# Side-chain replacements in a minibinder for HypE

The target is the hydrogenase expression/formation protein HypE from Streptomyces, and the binder is a helical protein of 92 residues. All structures and outcomes here are model predictions, untested by experiment.

Target sequence: MKGAIPDEDQRGQDPVGEAPGDGLGAMADLLRDTVFPALGVVEEAEDGVHVELSGSRQVLTTDVFTVDPLEFPGGDIGRLAVCGVINDLAASGARARFLTVGLLLSASLDRRVLLRVLRSLGAEADRAGCRVVCGDTKIHQGAEPQMIITVTALGEPFGEHTYALAASRPGDLIGVTGPLAGHSIAVLSAREGLGFEHVTTSDVAPLVNPVEAVVRRVPLRSLRDLTRGGLVGALWDGAFATGCHWQFEEASVPVDRPVRAASELLGMDPLLLTNEGVMLFTVDAAHAGDAVAVLAEFPETSGTRIIGEIHASTSEEAEVTMVTADGRVRAVPYPYALGVPRLC

Starting design: NDDFDRLFKAMMELIEIIAEKLAKNSDGDDTEETIEELEEIFQKYLKLFQKRIEKIAKKDGEDASEFKKYFEEKAEELSEKFKEMQKKLEKN

Co-folded model of the target and the binder:
């Protein structure tokens, strides 16, 4: 007969791996009582799961998510992970349908934080029409990392091609779907107690609905999620993929004034910072107005702006330049080192 | 130094936005807590500002005494702004 609960040192803390004998029984209870219900997994665990998909072509992505703190203004690591893989597939012209979720948890992780994060993950997947169909959980005894989430997403194409940056051509226009750097500033503020949550929240959002709409109605050239390396990273990836000159106007890049001010105080370039709900696209100039109009129909992309143009390169070498507010053209160096703290 | 003034202006813009948001969200019952939060933010921003101008001064080769004098003048200006913001919050 297991009688007594441990003493009162459990108040305000409920670590996933505190109790002696954190073996199969404790893990099974955690999975059954917390993880499976929060993720919406109802079937008996088997080594593999059978799923049904339409058509002969499917699109896959996998990604690993970390963030500190795990919960931040506008989101949490669970929402971040689902939106991240949804947007990865959306940038490849596909809608996610099935997810697998791998969890690596510290034994010191508070179970209440785990429950909130997993409920957030499950709710985001449900809203997106995705099912979490399998996964795995491991517990380690170190204090850090508190949580790592790995998600693999499997989805169905809605576009006619891959939307790779290499499909872009001289004369195409470059657009972004919203203001930059809000995610990085919000996360850094929450970590450091800087009060920036009063001026911005993370931009984390699923973009599949506006992206599918614009892909179906406008012949886009390419799409890229603006995560690590930010806008500058994506522009260089585009320049390398095409051998072209990618030029943008500094004044056209949307950065909210408080986010720009916070970036100045921190000594960070908002054009290099990570976003979690902003897409770059390229489109023939003749279709750019239609692309912006379609994206403006959706709140998550209502801030869409055309920011630049792609030019042929006379040297056939990749080049990125910025037109400053006073009309001068400046080279944008390749970001060999980002010069920013790790955020996620 | 123009970089110093730009940086101070950015810091003050943030502080004003945050103070307005905190005042708008306060219903009067938690004014003391709001003032304490704002003061903590002020102190953190002042430290960030000092680090940033110190780094810029080193890169530009500027005299340490001029950087220190500039910082002390701006820290006093910030302190006076905080007192004004505190009065507005208490009046509310």
């Amino acid at each position: 007969m297991k009688g007594a609960i441990p003493d009162e040192d459990q108040r305000g803390q409920d670590p996933v791996g505190e109790a002696p004998g954190d073996g199969l029984g404790a893990m099974a209870d955690l999975l059954r009582d917390t993880v499976f219900p929060a993720l919406g997994v109802v079937e008996e665990a088997e080594d593999g799961v059978h799923v049904e998909l339409s058509g002969s072509r499917q699109v896959l992505t996998t990604d690993v998510f970390t963030v500190d703190p795990l919960e931040f203004p506008g989101g949490d690591i669970g929402r971040l992970a689902v939106c991240g893989v949804i947007n990865d597939l959306a940038a490849s012209g596909a809608r996610a349908r099935f997810l697998t979720v791998g969890l690596l948890l510290s034994a010191s992780l508070d179970r209440r934080v785990l429950l909130r994060v997993l409920r957030s993950l499950g709710a985001e997947a449900d809203r997106a029409g995705c099912r979490v169909v399998c996964g795995d959980t491991k517990i380690h005894q170190g204090a850090e990392p508190q949580m790592i989430i790995t998600v693999t997403a499997l989805g169905e194409p809605f576009g006619e091609h891959t939307y790779a940056l290499a499909a872009s051509r001289p004369g195409d226009l470059i657009g972004v779907t919203g203001p930059l750097a809000g995610h990085s500033i919000a996360v850094l503020s929450a970590r450091e107690g800087l009060g920036f949550e009063h001026v911005t929240t993370s931009d984390v959002a699923p973009l599949v609905n506006p992206v599918e709409a614009v892909v179906r109605r406008v012949p886009l050239r390419s799409l890229r999620d603006l995560t690590r390396g930010g806008l500058v990273g994506a522009l260089w990836d585009g320049a390398f993929a095409t051998g072209c000159h990618w030029q943008f106007e500094e004044a056209s890049v949307p950065v909210d004034r408080p986010v720009r001010a916070a970036s100045e105080l921190l000594g960070m370039d908002p054009l290099l910072l990570t976003n979690e709900g902003v897409m770059l696209f390229t489109v023939d100039a003749a279709h750019a107005g239609d692309a912006v109009a379609v994206l403006a129909e959706f709140p998550e992309t209502s801030g869409t702006r055309i920011i630049g143009e792609i030019h042929a390169s006379t040297s056939e070498e990749a080049e990125v330049t910025m037109v400053t507010a006073d009309g001068r053209v400046r080279a944008v160096p390749y970001p060999y080192a980002l010069g920013v703290p790790r955020l996620c | 130094n123009d970089d110093f003034d730009r940086l101070f202006k950015a810091m003050m813009e943030l502080i004003e936005i945050i103070a307005e948001k905190l005042a708008k969200n306060s219903d009067g019952d938690d004014t003391e807590e709001t003032i304490e939060e704002l003061e903590e933010i002020f102190q953190k921003y002042l430290k960030l500002f000092q680090k940033r101008i110190e780094k810029i001064a080193k890169k530009d080769g500027e005299d340490a005494s001029e950087f220190k004098k500039y910082f002390e003048e701006k820290a006093e200006e910030l302190s006076e702004k905080f007192k004004e913001m505190q009065k507005k919050l208490e009046k509310n």

The binder rests its first two helices on target residues 192–199 and 257–267. In helix 1, L14 sits among the target's F196, V199, P258, A261 and A262, while R6 and E13 form salt bridges with target E264 and R257. From helix 2, K44, Y45 and R52 hydrogen-bond to the target backbone. The binder's L7, M11, Y45, L48 and R52 surround target L265.

## 1. R6K, M11F

It seems from the prediction that R6K and M11F, placed in helix 1 of the starting design, are inconsequential for binding. K6 lies against target E264 without arginine's salt bridge, and the rigid F11 only grazes target L265, where the flexible methionine packs. Both contacts appear to have some leeway.

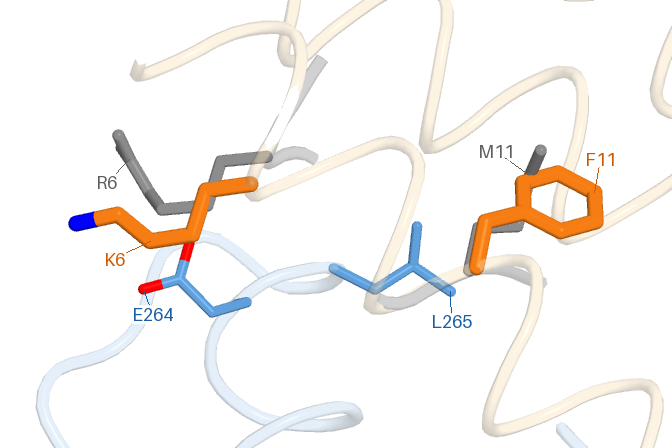
R6K and M11F beside target E264 and L265, with old side chains in gray, new ones in orange and target residues in blue. Throughout, dashed lines are the polar contacts of just the one model drawn; the text follows the consensus of the predictions, so the two can differ.

## 2. I17M, Y45N, L48K

Mutant I17M, Y45N, L48K | predicted affinity: sharply down. In helix 1, M17 keeps target P258 and trades V199 for R257. In helix 2, the small N45 loses tyrosine's hydrogen bond to the target L194 backbone and its packing on F196 and L265, while K48 leaves L265 too. Stripping neighboring hydrophobic contacts together may explain the drop.

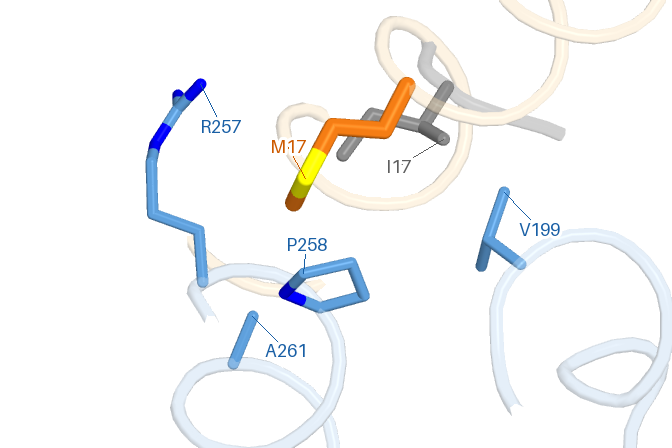
I17M with target V199, R257, P258 and A261.

## 3. L14F, K44M, Y45F

Note: L14F, K44M and Y45F are expected to weaken the complex greatly. F14 loses target P258 and A262, suggesting that a ring fits the leucine's site poorly. M44 lacks the amine that bonds to the backbone of target E192 and G193, and F45 lacks the hydroxyl for the bond to L194. Any of these losses could contribute.

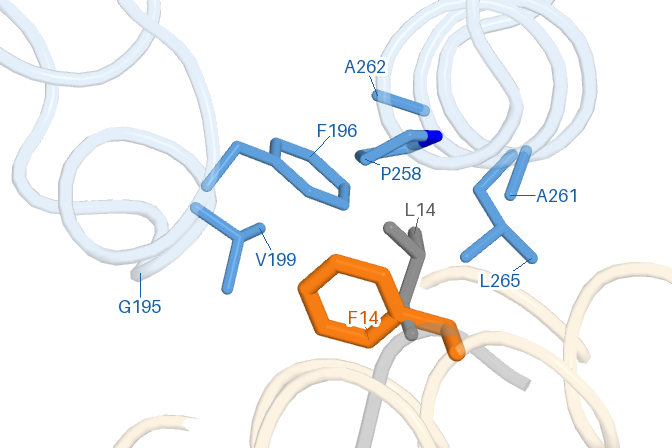
L14F with target G195, F196, V199, P258, A261, A262 and L265.

## 4. I17M, L48K

In the model, I17M and L48K together seem to make little difference to binding. M17 again lies on target R257 and P258. This time K48 lays its carbon chain along target L194, L265 and L266 and forms a salt bridge with E192. Only Y45N separates this mutant from mutant 2, so that replacement is costly in this background, perhaps because tyrosine helps seat the lysine.

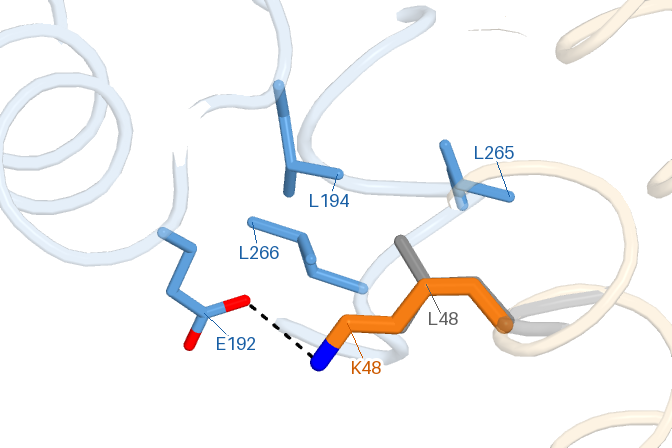
L48K with target E192, L194, L265 and L266.

## 5. Y45L, L48K

Mutant Y45L, L48K | predicted affinity: flat. L45 cannot hydrogen-bond to target L194 through its side chain, but it still covers F196 and L265, and K48 again pairs with target E192. A hydrophobic residue at 45 may be enough to support the lysine, and the tyrosine's hydrogen bond looks dispensable here.

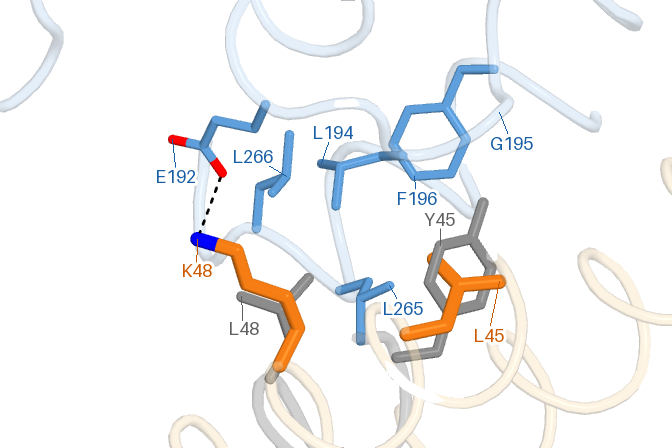
Y45L and L48K with target E192, L194, G195, F196, L265 and L266.

## 6. L7F, L14F, I17V

Note: L7F, L14F and I17V, all in helix 1, are expected to leave the complex much weaker. F7 keeps leucine's contacts with target E264 and L265. F14 loses V199 and A262 and reaches R257, while the shorter V17 leaves P258 and scarcely meets V199. Poorer packing around target V199 is a plausible cause, although no replacement is isolated.

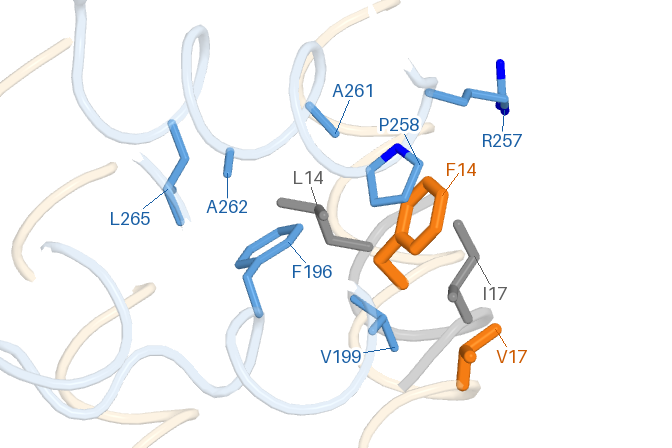
L14F and I17V with target F196, V199, R257, P258, A261, A262 and L265.

## 7. L14Y, L48M

L14Y and L48M appear strongly unfavorable to predicted binding. Y14 loses target P258 and A262, and M48 only brushes F196, L265 and L266. The binder's K44 also slips from target E192 and L194. A bulky ring at 14 may shift the way both helices sit.

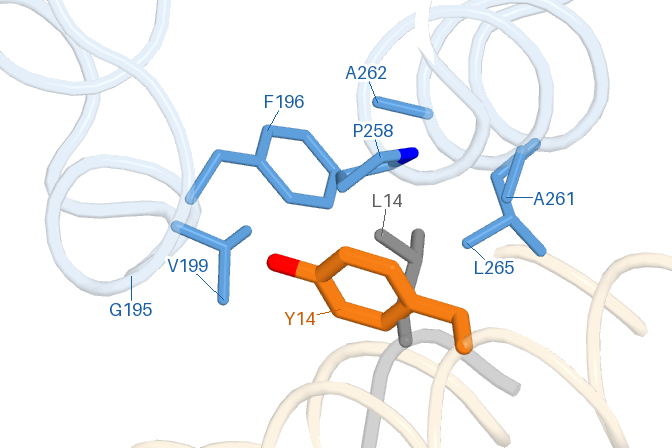
L14Y with target G195, F196, V199, P258, A261, A262 and L265.

## 8. E13D, G28P, Y45N

Mutant E13D, G28P, Y45N | predicted affinity: about level. The shorter D13 loses the salt bridge to target R257, and P28, in a loop, makes no lasting target contact. N45 gives up tyrosine's packing but keeps the hydrogen bond to the target L194 backbone, while the binder's L48 gains contact with L194. Asparagine may be tolerable at 45 when leucine remains at 48.

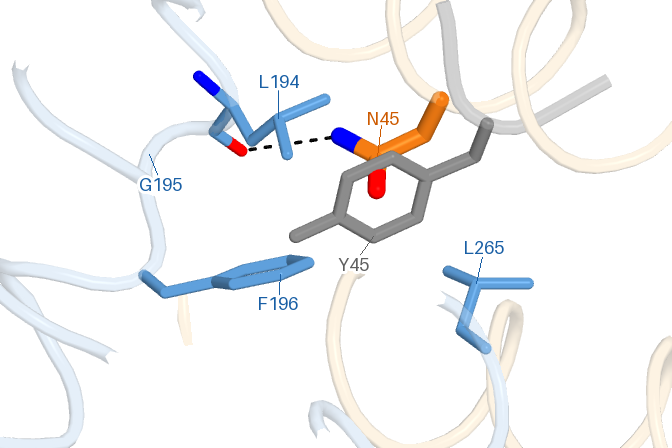
Y45N with target L194, G195, F196 and L265.

## 9. E13D, R52K

Note: E13D and R52K are expected to weaken the complex substantially. D13 hardly reaches target R257. In helix 2, R52 bonds to the target E264 backbone and lies over L265 and G267, whereas K52 bonds to and packs against L266 instead. Since mutant 8 tolerates E13D, suspicion falls on R52K: lysine keeps the charge but lacks arginine's broad, flat hydrogen-bonding group.

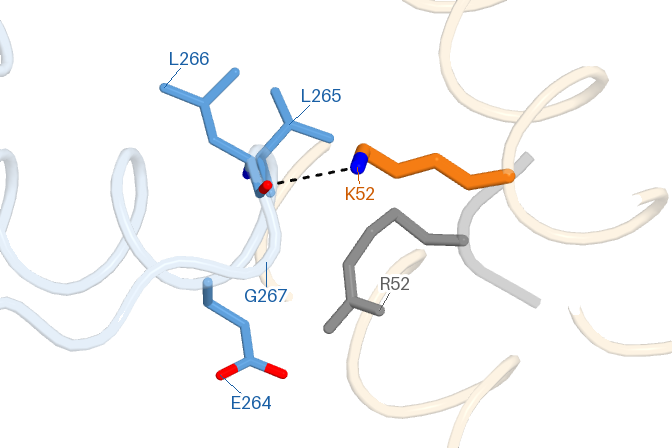
R52K with target E264, L265, L266 and G267.

## 10. L14Y, I18T, E37S

The prediction suggests that L14Y, I18T and E37S are highly unfavorable to binding. Y14 again misses target P258 and A262. Further along helix 1, the small, polar T18 loses isoleucine's packing on G195 and H198. In helix 2, S37 removes a possible repulsion with target E197 but also the hydrogen bond to H198. Their separate costs remain unresolved.

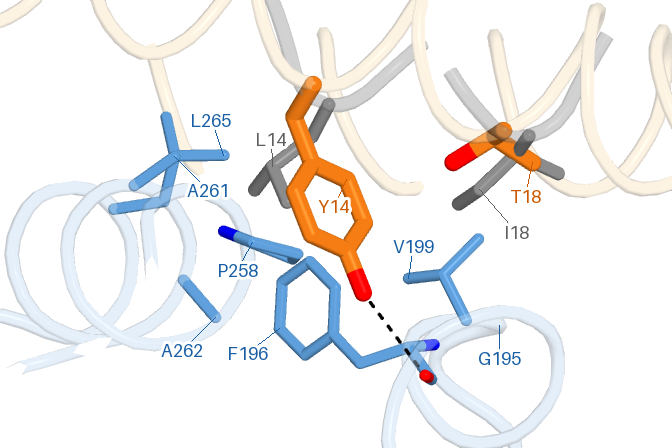
L14Y and I18T with target G195, F196, V199, P258, A261, A262 and L265.

## 11. A10Q, I18H, E37D

Mutant A10Q, I18H, E37D | predicted affinity: far lower. In helix 1, Q10 keeps target A261 and adds E264, while H18 retains isoleucine's contacts, adds V199 and bonds to the G195 backbone. However, the shorter D37 loses target H198, as does the binder's L22. The new contacts may not repay those losses or the cost of burying polar groups.

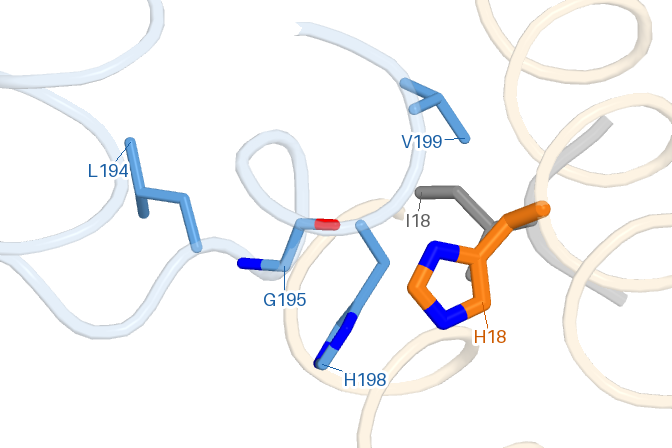
I18H with target L194, G195, H198 and V199.

## 12. I17M, E80A

Note: I17M and E80A are expected to strengthen the complex. M17 rests on target P258 and leaves V199, which the binder's I18 picks up. The binder's A10 gains target E264, and R52 adds a bond to the L265 backbone. Position 80, in helix 3, has no stable target contact before or after, so any effect of the helix-favoring alanine is probably indirect. Neither replacement can be credited alone, and both carry forward in the new best design so far.

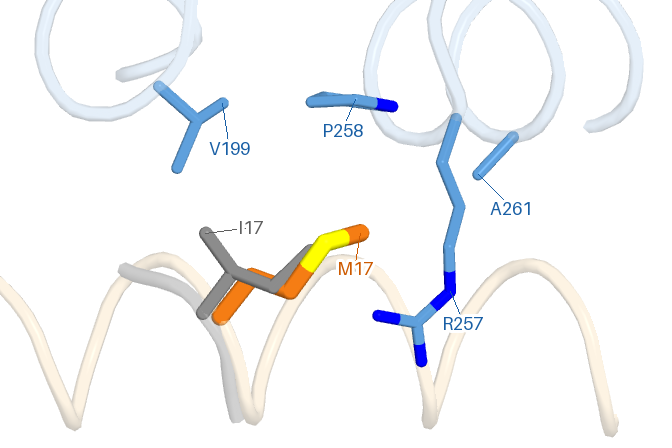
I17M with target V199, R257, P258 and A261.

## 13. E13F, R52S

Placed in the best design so far, E13F and R52S seem unfavorable to predicted binding. F13 exchanges the salt bridge with target R257 for packing on R257, P258 and A261. S52 keeps a bond to the L265 backbone but loses the one to E264, along with the packing on L265 and G267. Serine is probably too short to cover this end of the target helix.

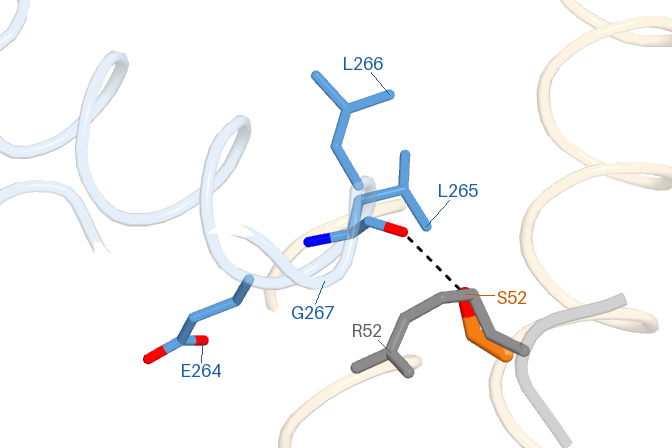
R52S with target E264, L265, L266 and G267.

## 14. R6K, I18Q, R52Q

Mutant R6K, I18Q, R52Q | predicted affinity: steeply down. K6 preserves the salt bridge with target E264. Q18 bonds to the G195 backbone but loses packing on G195 and V199, and Q52 abandons arginine's contacts for a bond to the L266 backbone. Mutant 1 tolerates R6K, so positions 18 and 52 are the likelier causes.

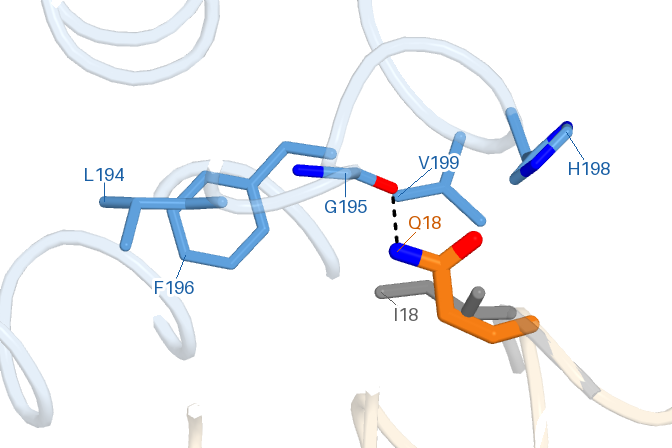
I18Q with target L194, G195, F196, H198 and V199.

## 15. L7Y, A10V, I41T

Note: L7Y, A10V and I41T are expected to loosen the complex considerably. Y7 leaves target E264 and bonds to the L265 backbone, while V10 keeps alanine's partners, A261 and E264. In helix 2, T41 loses isoleucine's packing on G195, and the binder's K44, Y45 and L48 also shed packing. Extra bulk on helix 1 or poorer cover of the target loop could be responsible.

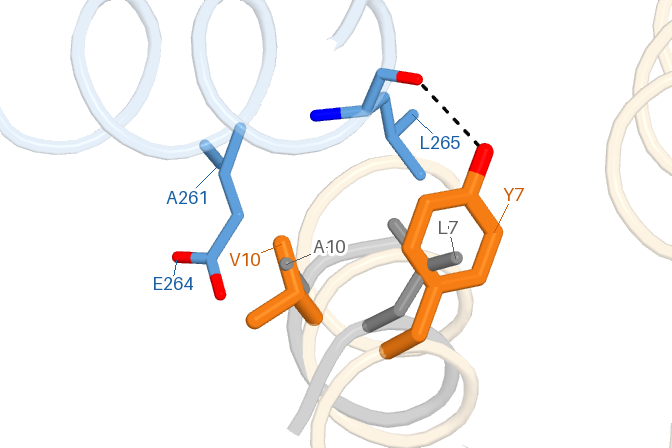
A10V and L7Y with target A261, E264 and L265.

## 16. M11F, I18V, Y45L

It seems that M11F, I18V and Y45L, added to the best design so far, leave predicted binding much the same. F11 skims target L265, V18 keeps only V199, and L45 keeps only F196. The contacts do not explain why this thinner packing costs so little, though valine, unlike the other replacements at 18, stays nonpolar.

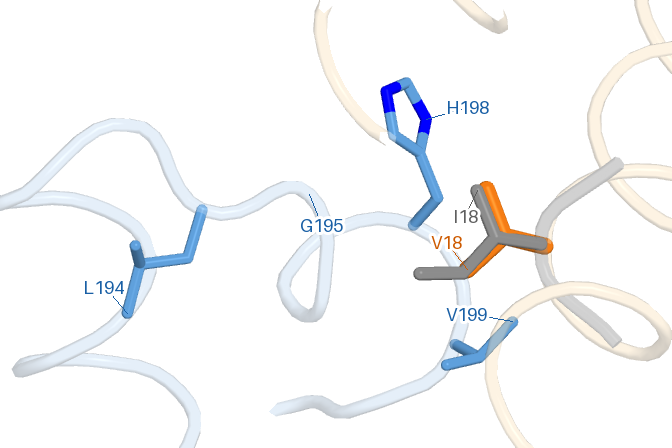
I18V with target L194, G195, H198 and V199.

## 17. L7A, S26Q, Y45N

Mutant L7A, S26Q, Y45N | predicted affinity: up. A7 largely withdraws from target E264 and L265, and loop position 26 makes no lasting target contact with either side chain. N45 keeps only the hydrogen bond to the L194 backbone, and the binder's K44 loses its backbone bonds. Meanwhile, the binder's L48 gains target L194 and F49 gains L265. Smaller side chains may let these neighbors settle closer, but no single replacement is shown to cause the gain. All three carry forward.

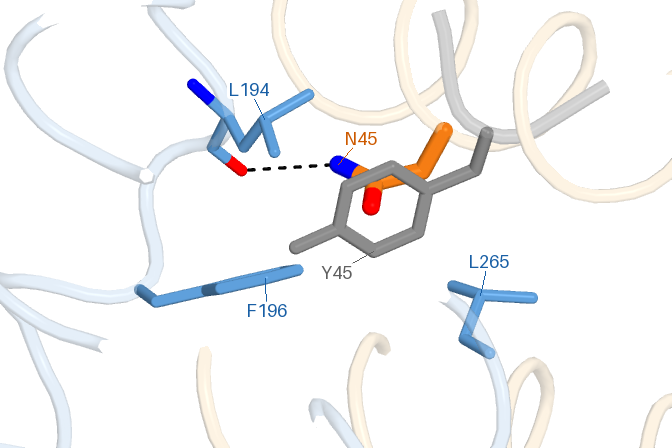
Y45N with target L194, F196 and L265.

## The overall best design

Mutant 17 is the best overall, with a confidently modelled interface and better predicted binding than the start. It carries L7A, I17M, S26Q, Y45N and E80A.

Final design: NDDFDRAFKAMMELIEMIAEKLAKNQDGDDTEETIEELEEIFQKNLKLFQKRIEKIAKKDGEDASEFKKYFEEKAEELSAKFKEMQKKLEKN

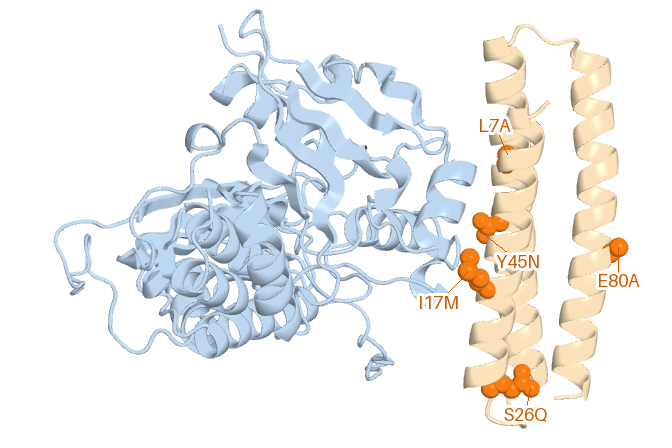
The whole final complex, with the target in pale blue, the binder in pale orange and the side chains that differ from the start as orange spheres.

## What this target wants from a binder

The predictions favor a hydrophobic center with polar contacts around it, although the evidence for each position comes from combined replacements. Binder position 14 suits leucine, packed against target F196, A261 and A262. Position 18 suits a branched nonpolar residue near H198 and V199, and methionine at 17 fits over P258. Position 52 suits arginine, which bonds to E264 and covers L265 and G267. I41 against target G195 and E37 bonded to H198 also look worth keeping.

There is more freedom elsewhere. Position 7 can shrink to alanine, and the modelled salt bridges from 6 and 13 appear individually dispensable. Position 45 accepts tyrosine or leucine, or asparagine bonded to the target L194 backbone when leucine stays at 48.

The predictions argue against aromatic rings at 14, polar residues at 18, replacing R52, and pairing N45 with K48. They also caution against adding a backbone hydrogen bond at the expense of existing packing.